A minibinder for the D-aminoacyl-tRNA deacylase of Cellvibrio japonicus

How does a small protein cover a surface that is partly oily and partly polar? This site on the deacylase mixes leucine and methionine side chains with amides and an accessible stretch of strand backbone. Covering hydrocarbon is generally favorable, but polar groups that lose their water need new partners.

The target sequence is: MLGLIQRVRRASVEVDQQVVGEIDQGMLLLLGIQKTDTEASADKLIDKLLAYRLFADADNRMNCNLQQVDGGILVVSQFTLAADTKKGLRPSFSSAAPPAQAQQLYDYFVTQLRSRHAKVATGIFAADMQVSLVNDGPVTFMLEMD

The starting binder, 64 residues long, is: STPQDEANMADAMRQLRLVARMMEGNPPGTRHREEFRVGRRDYVAIILVDEDGEAHITVTEVLN

Backbone model:
């Protein structure tokens, strides 16, 4: 399970020019679901997201996790590409989960995340989403759970 | 610009390419708009998925 994390001062997602999810300070999560992913993969990613010290303390050191700053998570599903393919070579989606499987595991992820954190916002799964954010740093990194 | 600002911009571009990578194959018109700062300068990056499923990055400095 792939999680690309961006530390934000604010973020939102629009579908059909309507805001369907938004947060202030927190993290934007671009969630990629692979065909080998399980509920255990989701649980591991949630554990890392909530524990990771991305936020500055009073001394401007990255010692605070999401809950310590009362931050939000904006979860945006992505259709993850296979890393080694380009247009015209072969299908680039060989590692991505089929849509129905991806939907089920996305719903599990969001449900589990909401059971453990209060400020959770989402996009719409598989929609043509317009994401906007103010990167706080910039700080961006990738997590991969098996 | 300073050498530190150039290094920070190069790192910001590397991070934007990671975002673009994750967006490839999404529906055409999928868009990511990101505001960020390097040194005292503000930037807007737009990543747009084209009709072929390729993500394209455009970065513009915001002038005051």
């Amino acid at each position: 399970m792939l999680g690309l994390i961006q530390r934000v001062r604010r973020a939102s997602v629009e579908v059909d020019q309507q805001v369907v999810g938004e947060i202030d300070q927190g993290m934007l999560l671009l969630l990629g679901i692979q065909k080998t992913d399980t509920e255990a993969s989701a649980d591991k990613l949630i554990d890392k997201l909530l524990a990771y010290r991305l936020f500055a303390d009073a001394d401007n050191r990255m010692n605070c996790n999401l809950q310590q700053v009362d931050g939000g998570i904006l979860v945006v599903s992505q259709f993850t590409l296979a890393a080694d393919t380009k247009k015209g070579l072969r299908p680039s989606f060989s590692s991505a989960a089929p849509p129905a499987q991806a939907q089920q595991l996305y719903d599990y992820f969001v449900t589990q995340l909401r059971s453990r954190h209060a400020k959770v916002a989402t996009g719409i799964f598989a929609a043509d989403m317009q994401v906007s954010l103010v990167n706080d740093g910039p700080v961006t990194f990738m997590l991969e759970m098996d | 610009s300073t050498p530190q600002d150039e290094a920070n911009m190069a790192d910001a571009m590397r991070q934007l390419r990671l975002v673009a990578r994750m967006m490839e194959g999404n529906p055409p018109g999928t868009r990511h708009r990101e505001e960020f700062r390097v040194g005292r300068r503000d930037y807007v990056a737009i990543i747009l998925v084209d009709e072929d499923g390729e993500a394209h990055i455009t970065v513009t400095e915001v002038l005051n």

The binder lays its first helix against the target and pairs its first strand with target residues Met129 to Asn135. Each candidate makes one replacement in the binder and is compared with the parent sequence, the best design so far. All structures and binding effects here come from building and evaluating computer models, not from measurement.

Q: Binder Met22, in the first helix, nestles among target Leu2, Leu4, Leu30 and Met142. What does Met22His do?

A: It is expected to hurt greatly, and no reliable bound arrangement emerges. A rigid, polar ring probably suits this oily patch less well than flexible methionine.

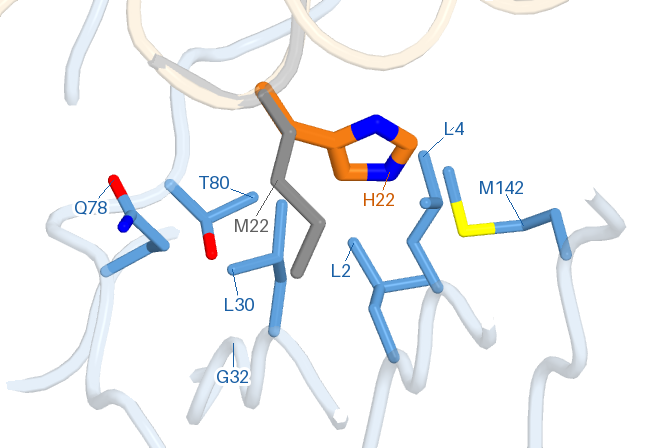
Met22His is overlaid on the parent pose near target Leu2, Leu4, Leu30 and Met142, with the old side chain gray, the new one orange and target residues blue. Each close-up shows one of several predicted models, with close polar atoms joined by dashes; some don't hold up in repeat predictions, and the text doesn't count them.

Q: Binder Arg33, in the first strand, pairs its backbone with target Val131 and Leu133. How does Arg33Met fare?

A: It scores far below the parent sequence, with no dependable docking. Methionine offers the same backbone groups, so the contacts leave this unexplained.

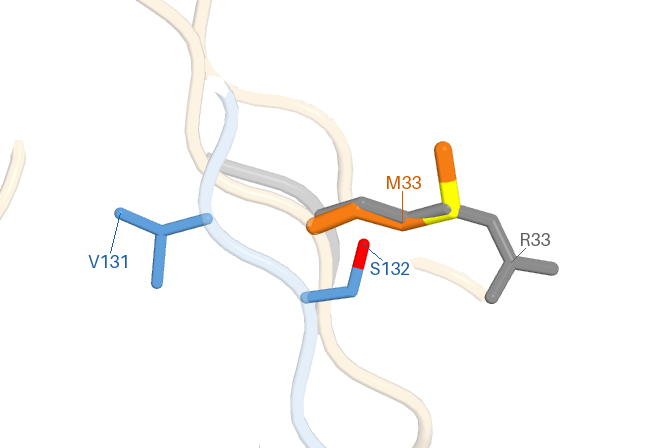
Arg33Met is overlaid on the parent pose beside target Val131 and Ser132.

Q: On the same strand, binder Arg31 pairs with the backbone of target Met129 and Val131 and rests against Gln130. What about Arg31Gln?

A: The predicted effect is strongly negative, and the binder's placement becomes uncertain. Glutamine is shorter and uncharged, and either difference could matter.

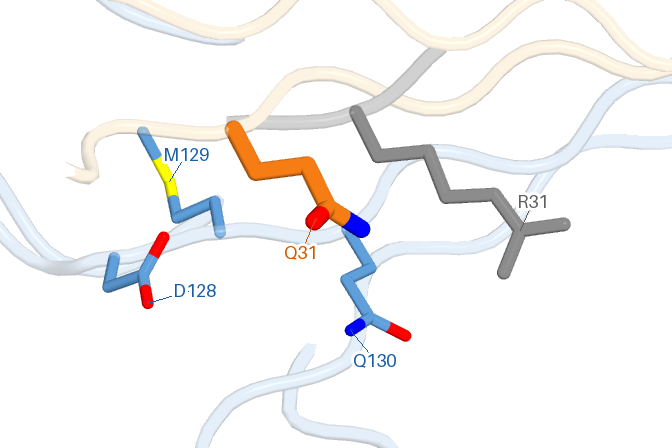
Arg31Gln is shown with target Asp128, Met129 and Gln130.

Q: Binder Asn26, in the loop between helix and strand, hydrogen-bonds to target Gln78 and the backbone of Phe79. What follows from Asn26Arg?

A: It is expected to reduce affinity. Arginine bonds instead to the backbone of target Ser77 and leans on Phe79. The longer side chain seems to overshoot the partners that asparagine reaches.

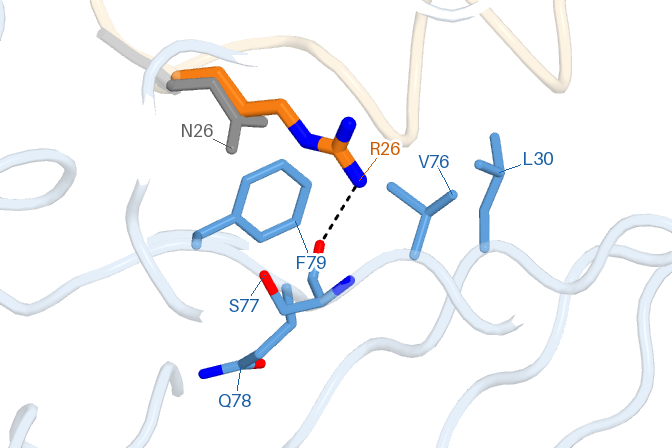
Asn26Arg is shown with target Ser77, Gln78 and Phe79.

Q: Arg31Trp puts a broad aromatic ring where the binder's arginine touches target Gln130. How does it compare?

A: The calculation strongly disfavors it and settles on no convincing complex. As glutamine also does poorly, bulk alone is unlikely to be the cause.

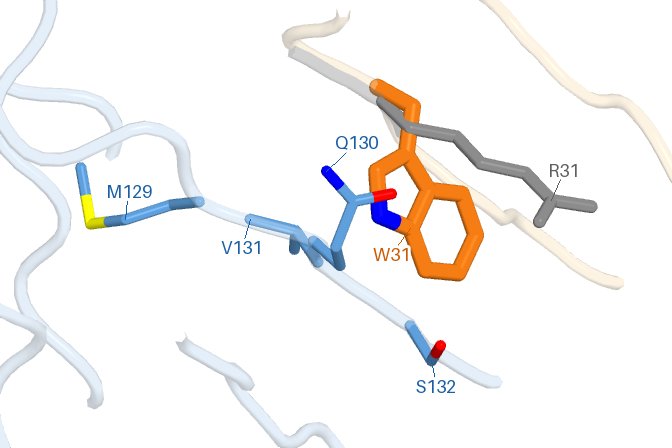
Arg31Trp is overlaid on the parent pose along target Met129 to Ser132.

Q: Arg31His places a smaller, polar ring at that binder position beside target Gln130. What happens?

A: This candidate falls far below the parent sequence, without a trustworthy binding mode. All the alternatives tried here give up arginine's reach and dependable positive charge, which suggests that one or both matter.

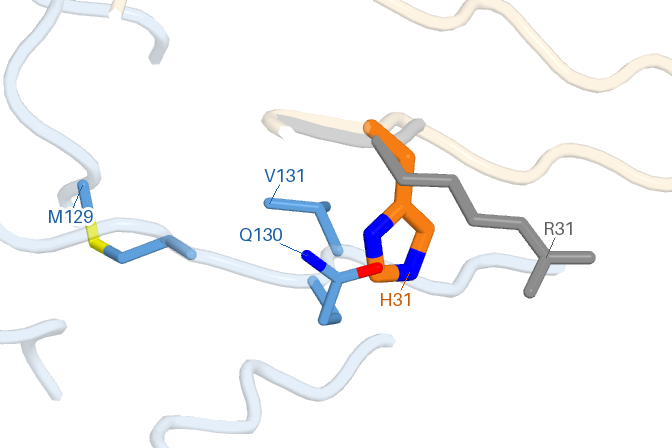
Arg31His is overlaid on the parent pose near target Met129, Gln130 and Val131.

Q: Isoleucine is common in strands. What does Arg33Ile do where the binder pairs with target Val131 and Leu133?

A: It is expected to hurt severely, and the model cannot place the binder reliably. Like methionine, it exchanges charge for hydrocarbon. Arginine may support the binder's fold or orientation, but the contacts do not show how.

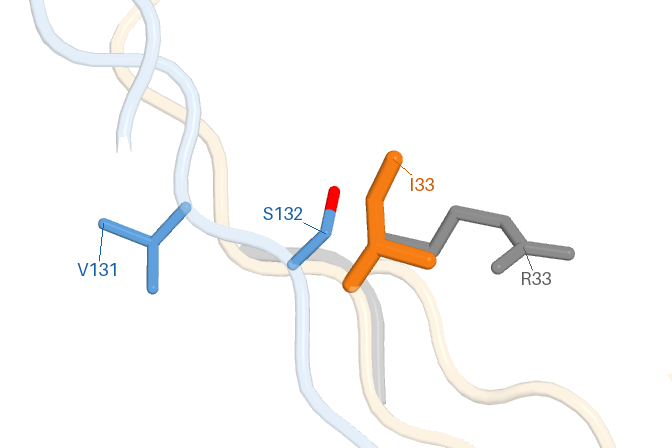
Arg33Ile is overlaid on the parent pose beside target Val131 and Ser132.

Q: Met22Arg sets a long, flexible, charged chain where the binder's methionine meets target Leu2, Leu4, Leu30 and Met142. What is the result?

A: A large loss of affinity is predicted, with no well-defined complex. Together with histidine, this suggests that the patch cannot repay the cost of taking a polar group out of water.

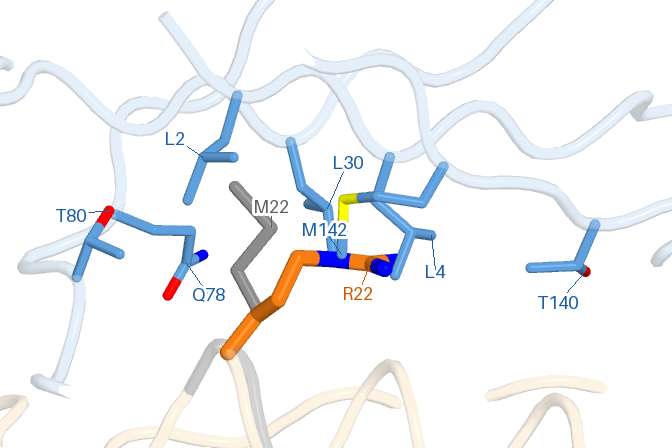
Met22Arg is overlaid on the parent pose near target Leu2, Leu4, Leu30 and Met142.

Q: Binder Ala12, in the first helix, only grazes target Pro138. What does Ala12His change?

A: The predicted effect is about neutral, so the parent sequence stays. Histidine lies against target Asn135 and Pro138. Elsewhere, binder Val19 reaches target Leu30, and binder Glu54 forms a salt bridge with target Arg90. These additions may be too exposed to contribute much.

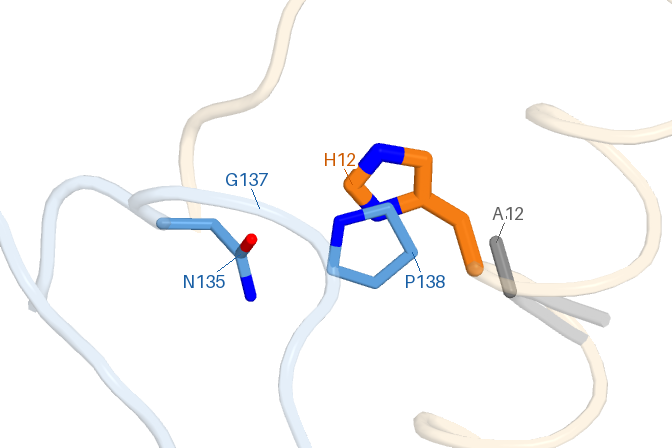
Ala12His is shown with target Asn135, Gly137 and Pro138.

Q: Binder Leu18, in the same helix, brushes target Leu4. How does Leu18Phe fare?

A: It is heavily disfavored by the calculation, and its docking is unreliable. Both residues are hydrophobic, so shape is the likelier cause: the ring may crowd the interface or the binder's own core.

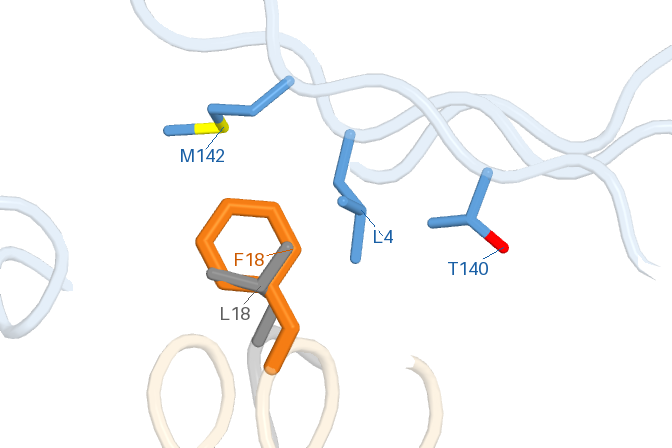
Leu18Phe is shown with target Leu4, Thr140 and Met142.

Q: Binder Thr30, early in the first strand, hydrogen-bonds through its backbone to target Asp128. What about Thr30His?

A: It scores about level with the parent sequence and is not kept. The backbone bond persists, histidine touches target Met129, and binder Phe36 meets target Pro138. There is apparently room for a ring, but little reward.

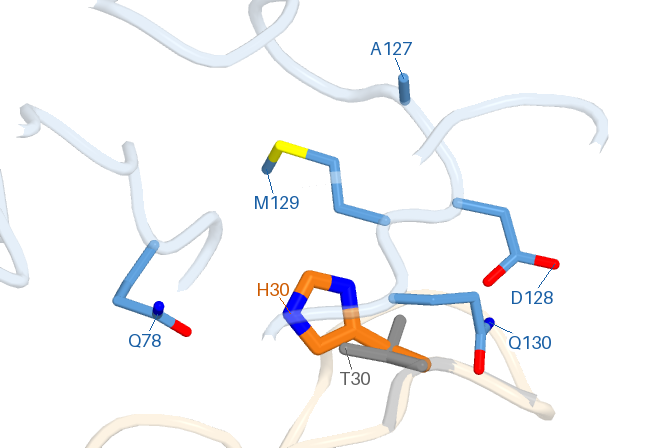
Thr30His is shown with target Asp128, Met129 and Gln130.

Q: Thr30Asn puts an amide on the binder residue whose backbone bonds to target Asp128. What does that do?

A: It is expected to enhance affinity and becomes the parent sequence. Asparagine keeps the backbone bond, while its side chain also touches and hydrogen-bonds to Asp128. The amide probably helps by donating to the carboxylate, a bond that neither threonine nor histidine makes here.

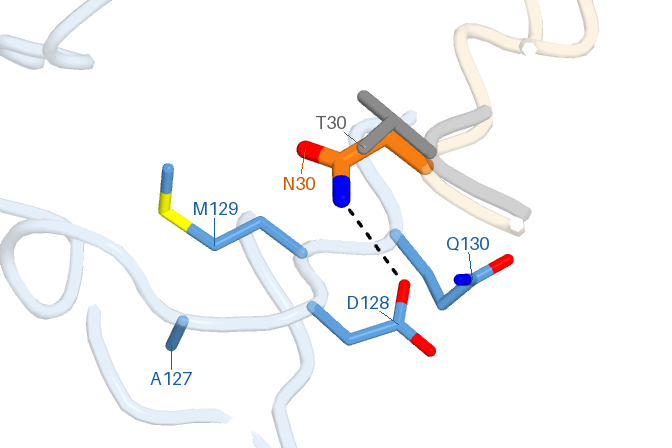
Thr30Asn is shown with target Ala127, Asp128 and Met129.

Q: Binder Asn26 still bonds to target Gln78 and the backbone of Phe79. How does Asn26Glu compare?

A: The predicted effect is strongly negative. Glutamate touches both residues and bonds to the Phe79 backbone, but the Gln78 bond is gone. Binder Pro27 also leaves target Phe79, and binder Asn30 trades its bonds to target Asp128 for the Met129 backbone. Arginine and glutamate carry opposite charges yet both lose the Gln78 bond, so a short, neutral amide appears to fit best.

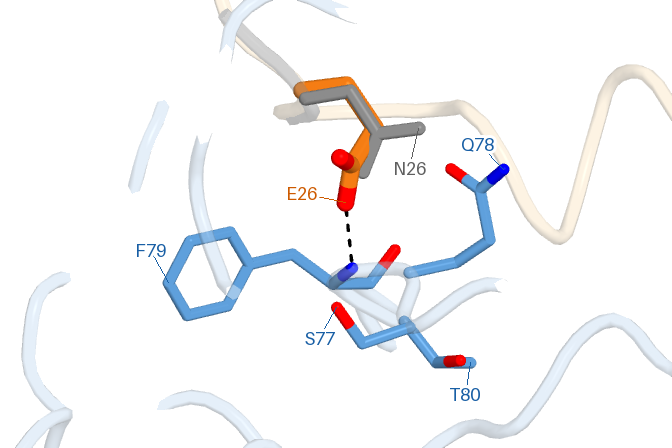
Asn26Glu is shown with target Gln78, Phe79 and Thr80.

Q: Binder Gln15, in the first helix, lies against target Pro138 and Thr140 and hydrogen-bonds to the latter. What follows from Gln15Phe?

A: It scores well below the parent sequence, a large drop. The ring contacts target Leu4, Gln6 and Thr140, and binder Leu18 now presses on Leu4. But the Thr140 hydrogen bond disappears, as do binder His32's bond to target Gln6 and binder Pro27's contact with target Phe79. The new packing seemingly cannot make up for the lost polar partners.

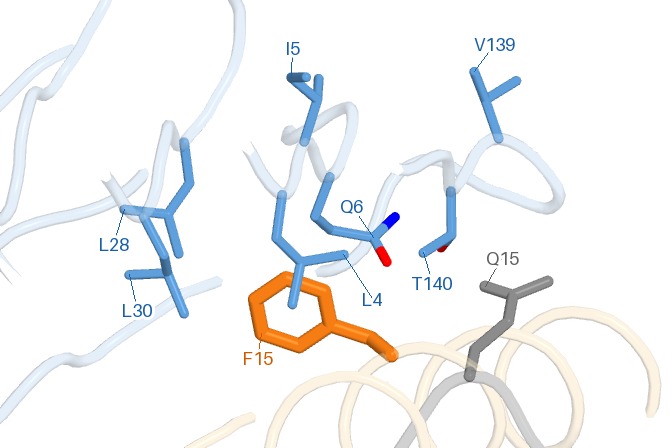
Gln15Phe is shown with target Leu4, Gln6 and Thr140.

Q: Binder Thr2, in the loop at the amino terminus, has no lasting contact with the target. What does Thr2Ser do?

A: It is expected to help and is carried forward alongside Thr30Asn. Serine makes no persistent contact either, so the interface does not explain the gain. An effect on the start of the binder's helix is only a possibility.

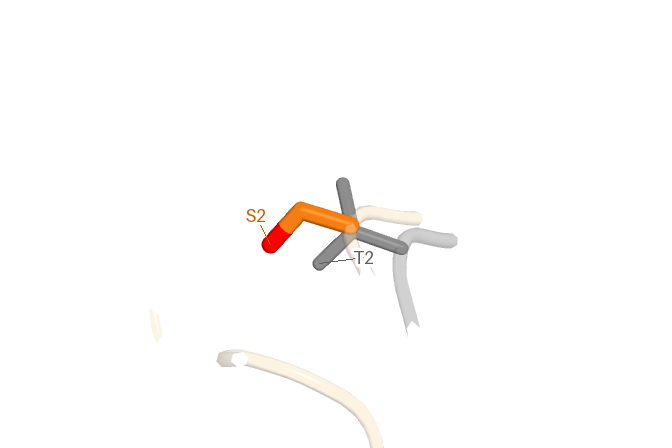
Thr2Ser is shown, with no target residue close enough to draw.

Q: Binder Glu51 sits in another loop without regular target contact. What about the charge reversal Glu51Lys?

A: The calculation disfavors it. Lysine also stays clear of the target, so the contacts offer no reason, though longer-range electrostatics could play a part.

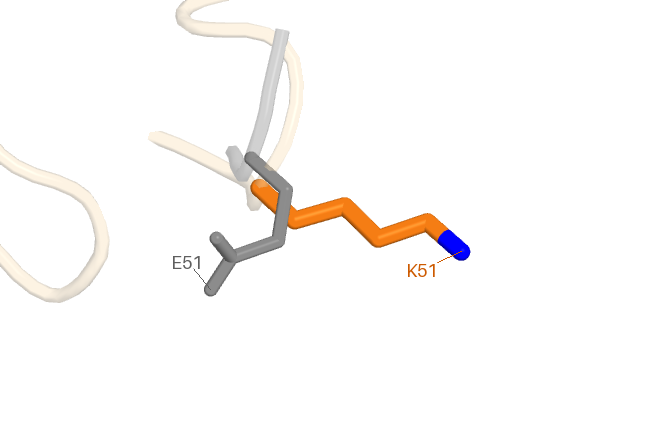
Glu51Lys is shown, with no target residue close enough to draw.

Q: Binder Gly25, in the loop after the first helix, lightly touches target Phe79 and Leu81. How does Gly25Pro fare?

A: It is expected to reduce affinity sharply, and no credible bound geometry is found. Proline forbids many backbone angles open to glycine, so it may distort the turn that positions binder Asn26.

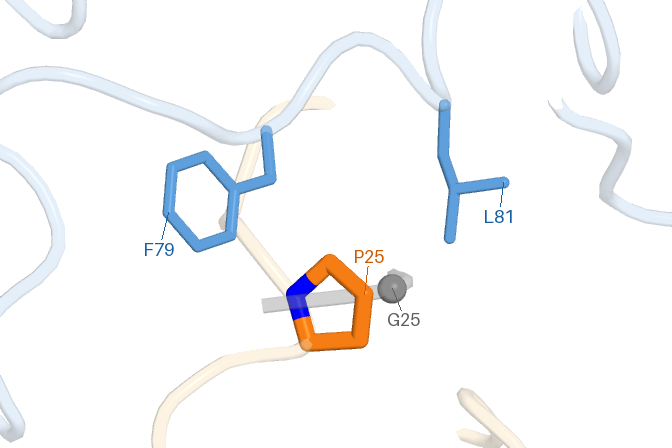
Gly25Pro is overlaid on the parent pose near target Phe79 and Leu81.

The best design carries Thr2Ser and Thr30Asn. It scores far above the start, and its interface is predicted with confidence.

Its sequence is: SSPQDEANMADAMRQLRLVARMMEGNPPGNRHREEFRVGRRDYVAIILVDEDGEAHITVTEVLN

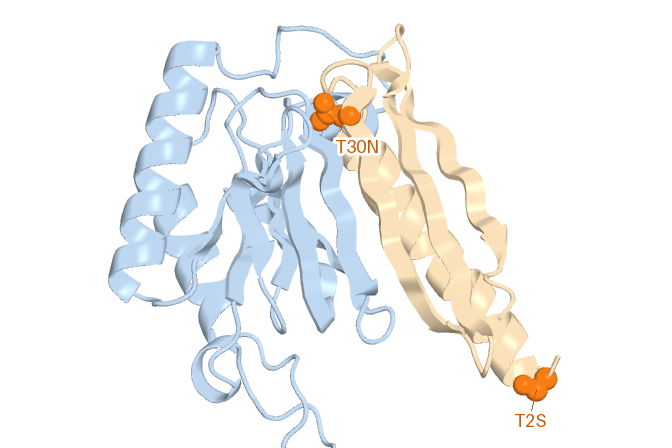
The final complex shows the target in pale blue and the binder in pale orange, with side chains that differ from the start as orange spheres.

What does this target want? The predictions favor a binder strand whose backbone, at Arg31, Arg33 and Glu35, pairs with target Met129, Val131, Leu133 and Asn135. Both arginines are preferred to every alternative tried, although their main contacts use the backbone. Binder His32 and Glu34, left untested, cover target Leu133 and bond to Gln6, with Glu34 also bonding to Asn135.

On the helix, the predictions favor flexible, nonpolar Met22 against target Leu2, Leu4, Leu30 and Met142, with binder Val19 alongside on Leu4. Around that patch they favor neutral amides with specific partners: binder Gln15 for target Thr140, binder Asn26 for target Gln78 and the Phe79 backbone, and binder Asn30 for target Asp128. Serine at binder position 2 is also favored, for unclear reasons.

They disfavor polar side chains at binder position 22, phenylalanine at 15 or 18, longer charged residues at 26, proline at 25 and lysine at 51. Extra contact alone, as with histidine at 12 or 30, brings no clear predicted gain.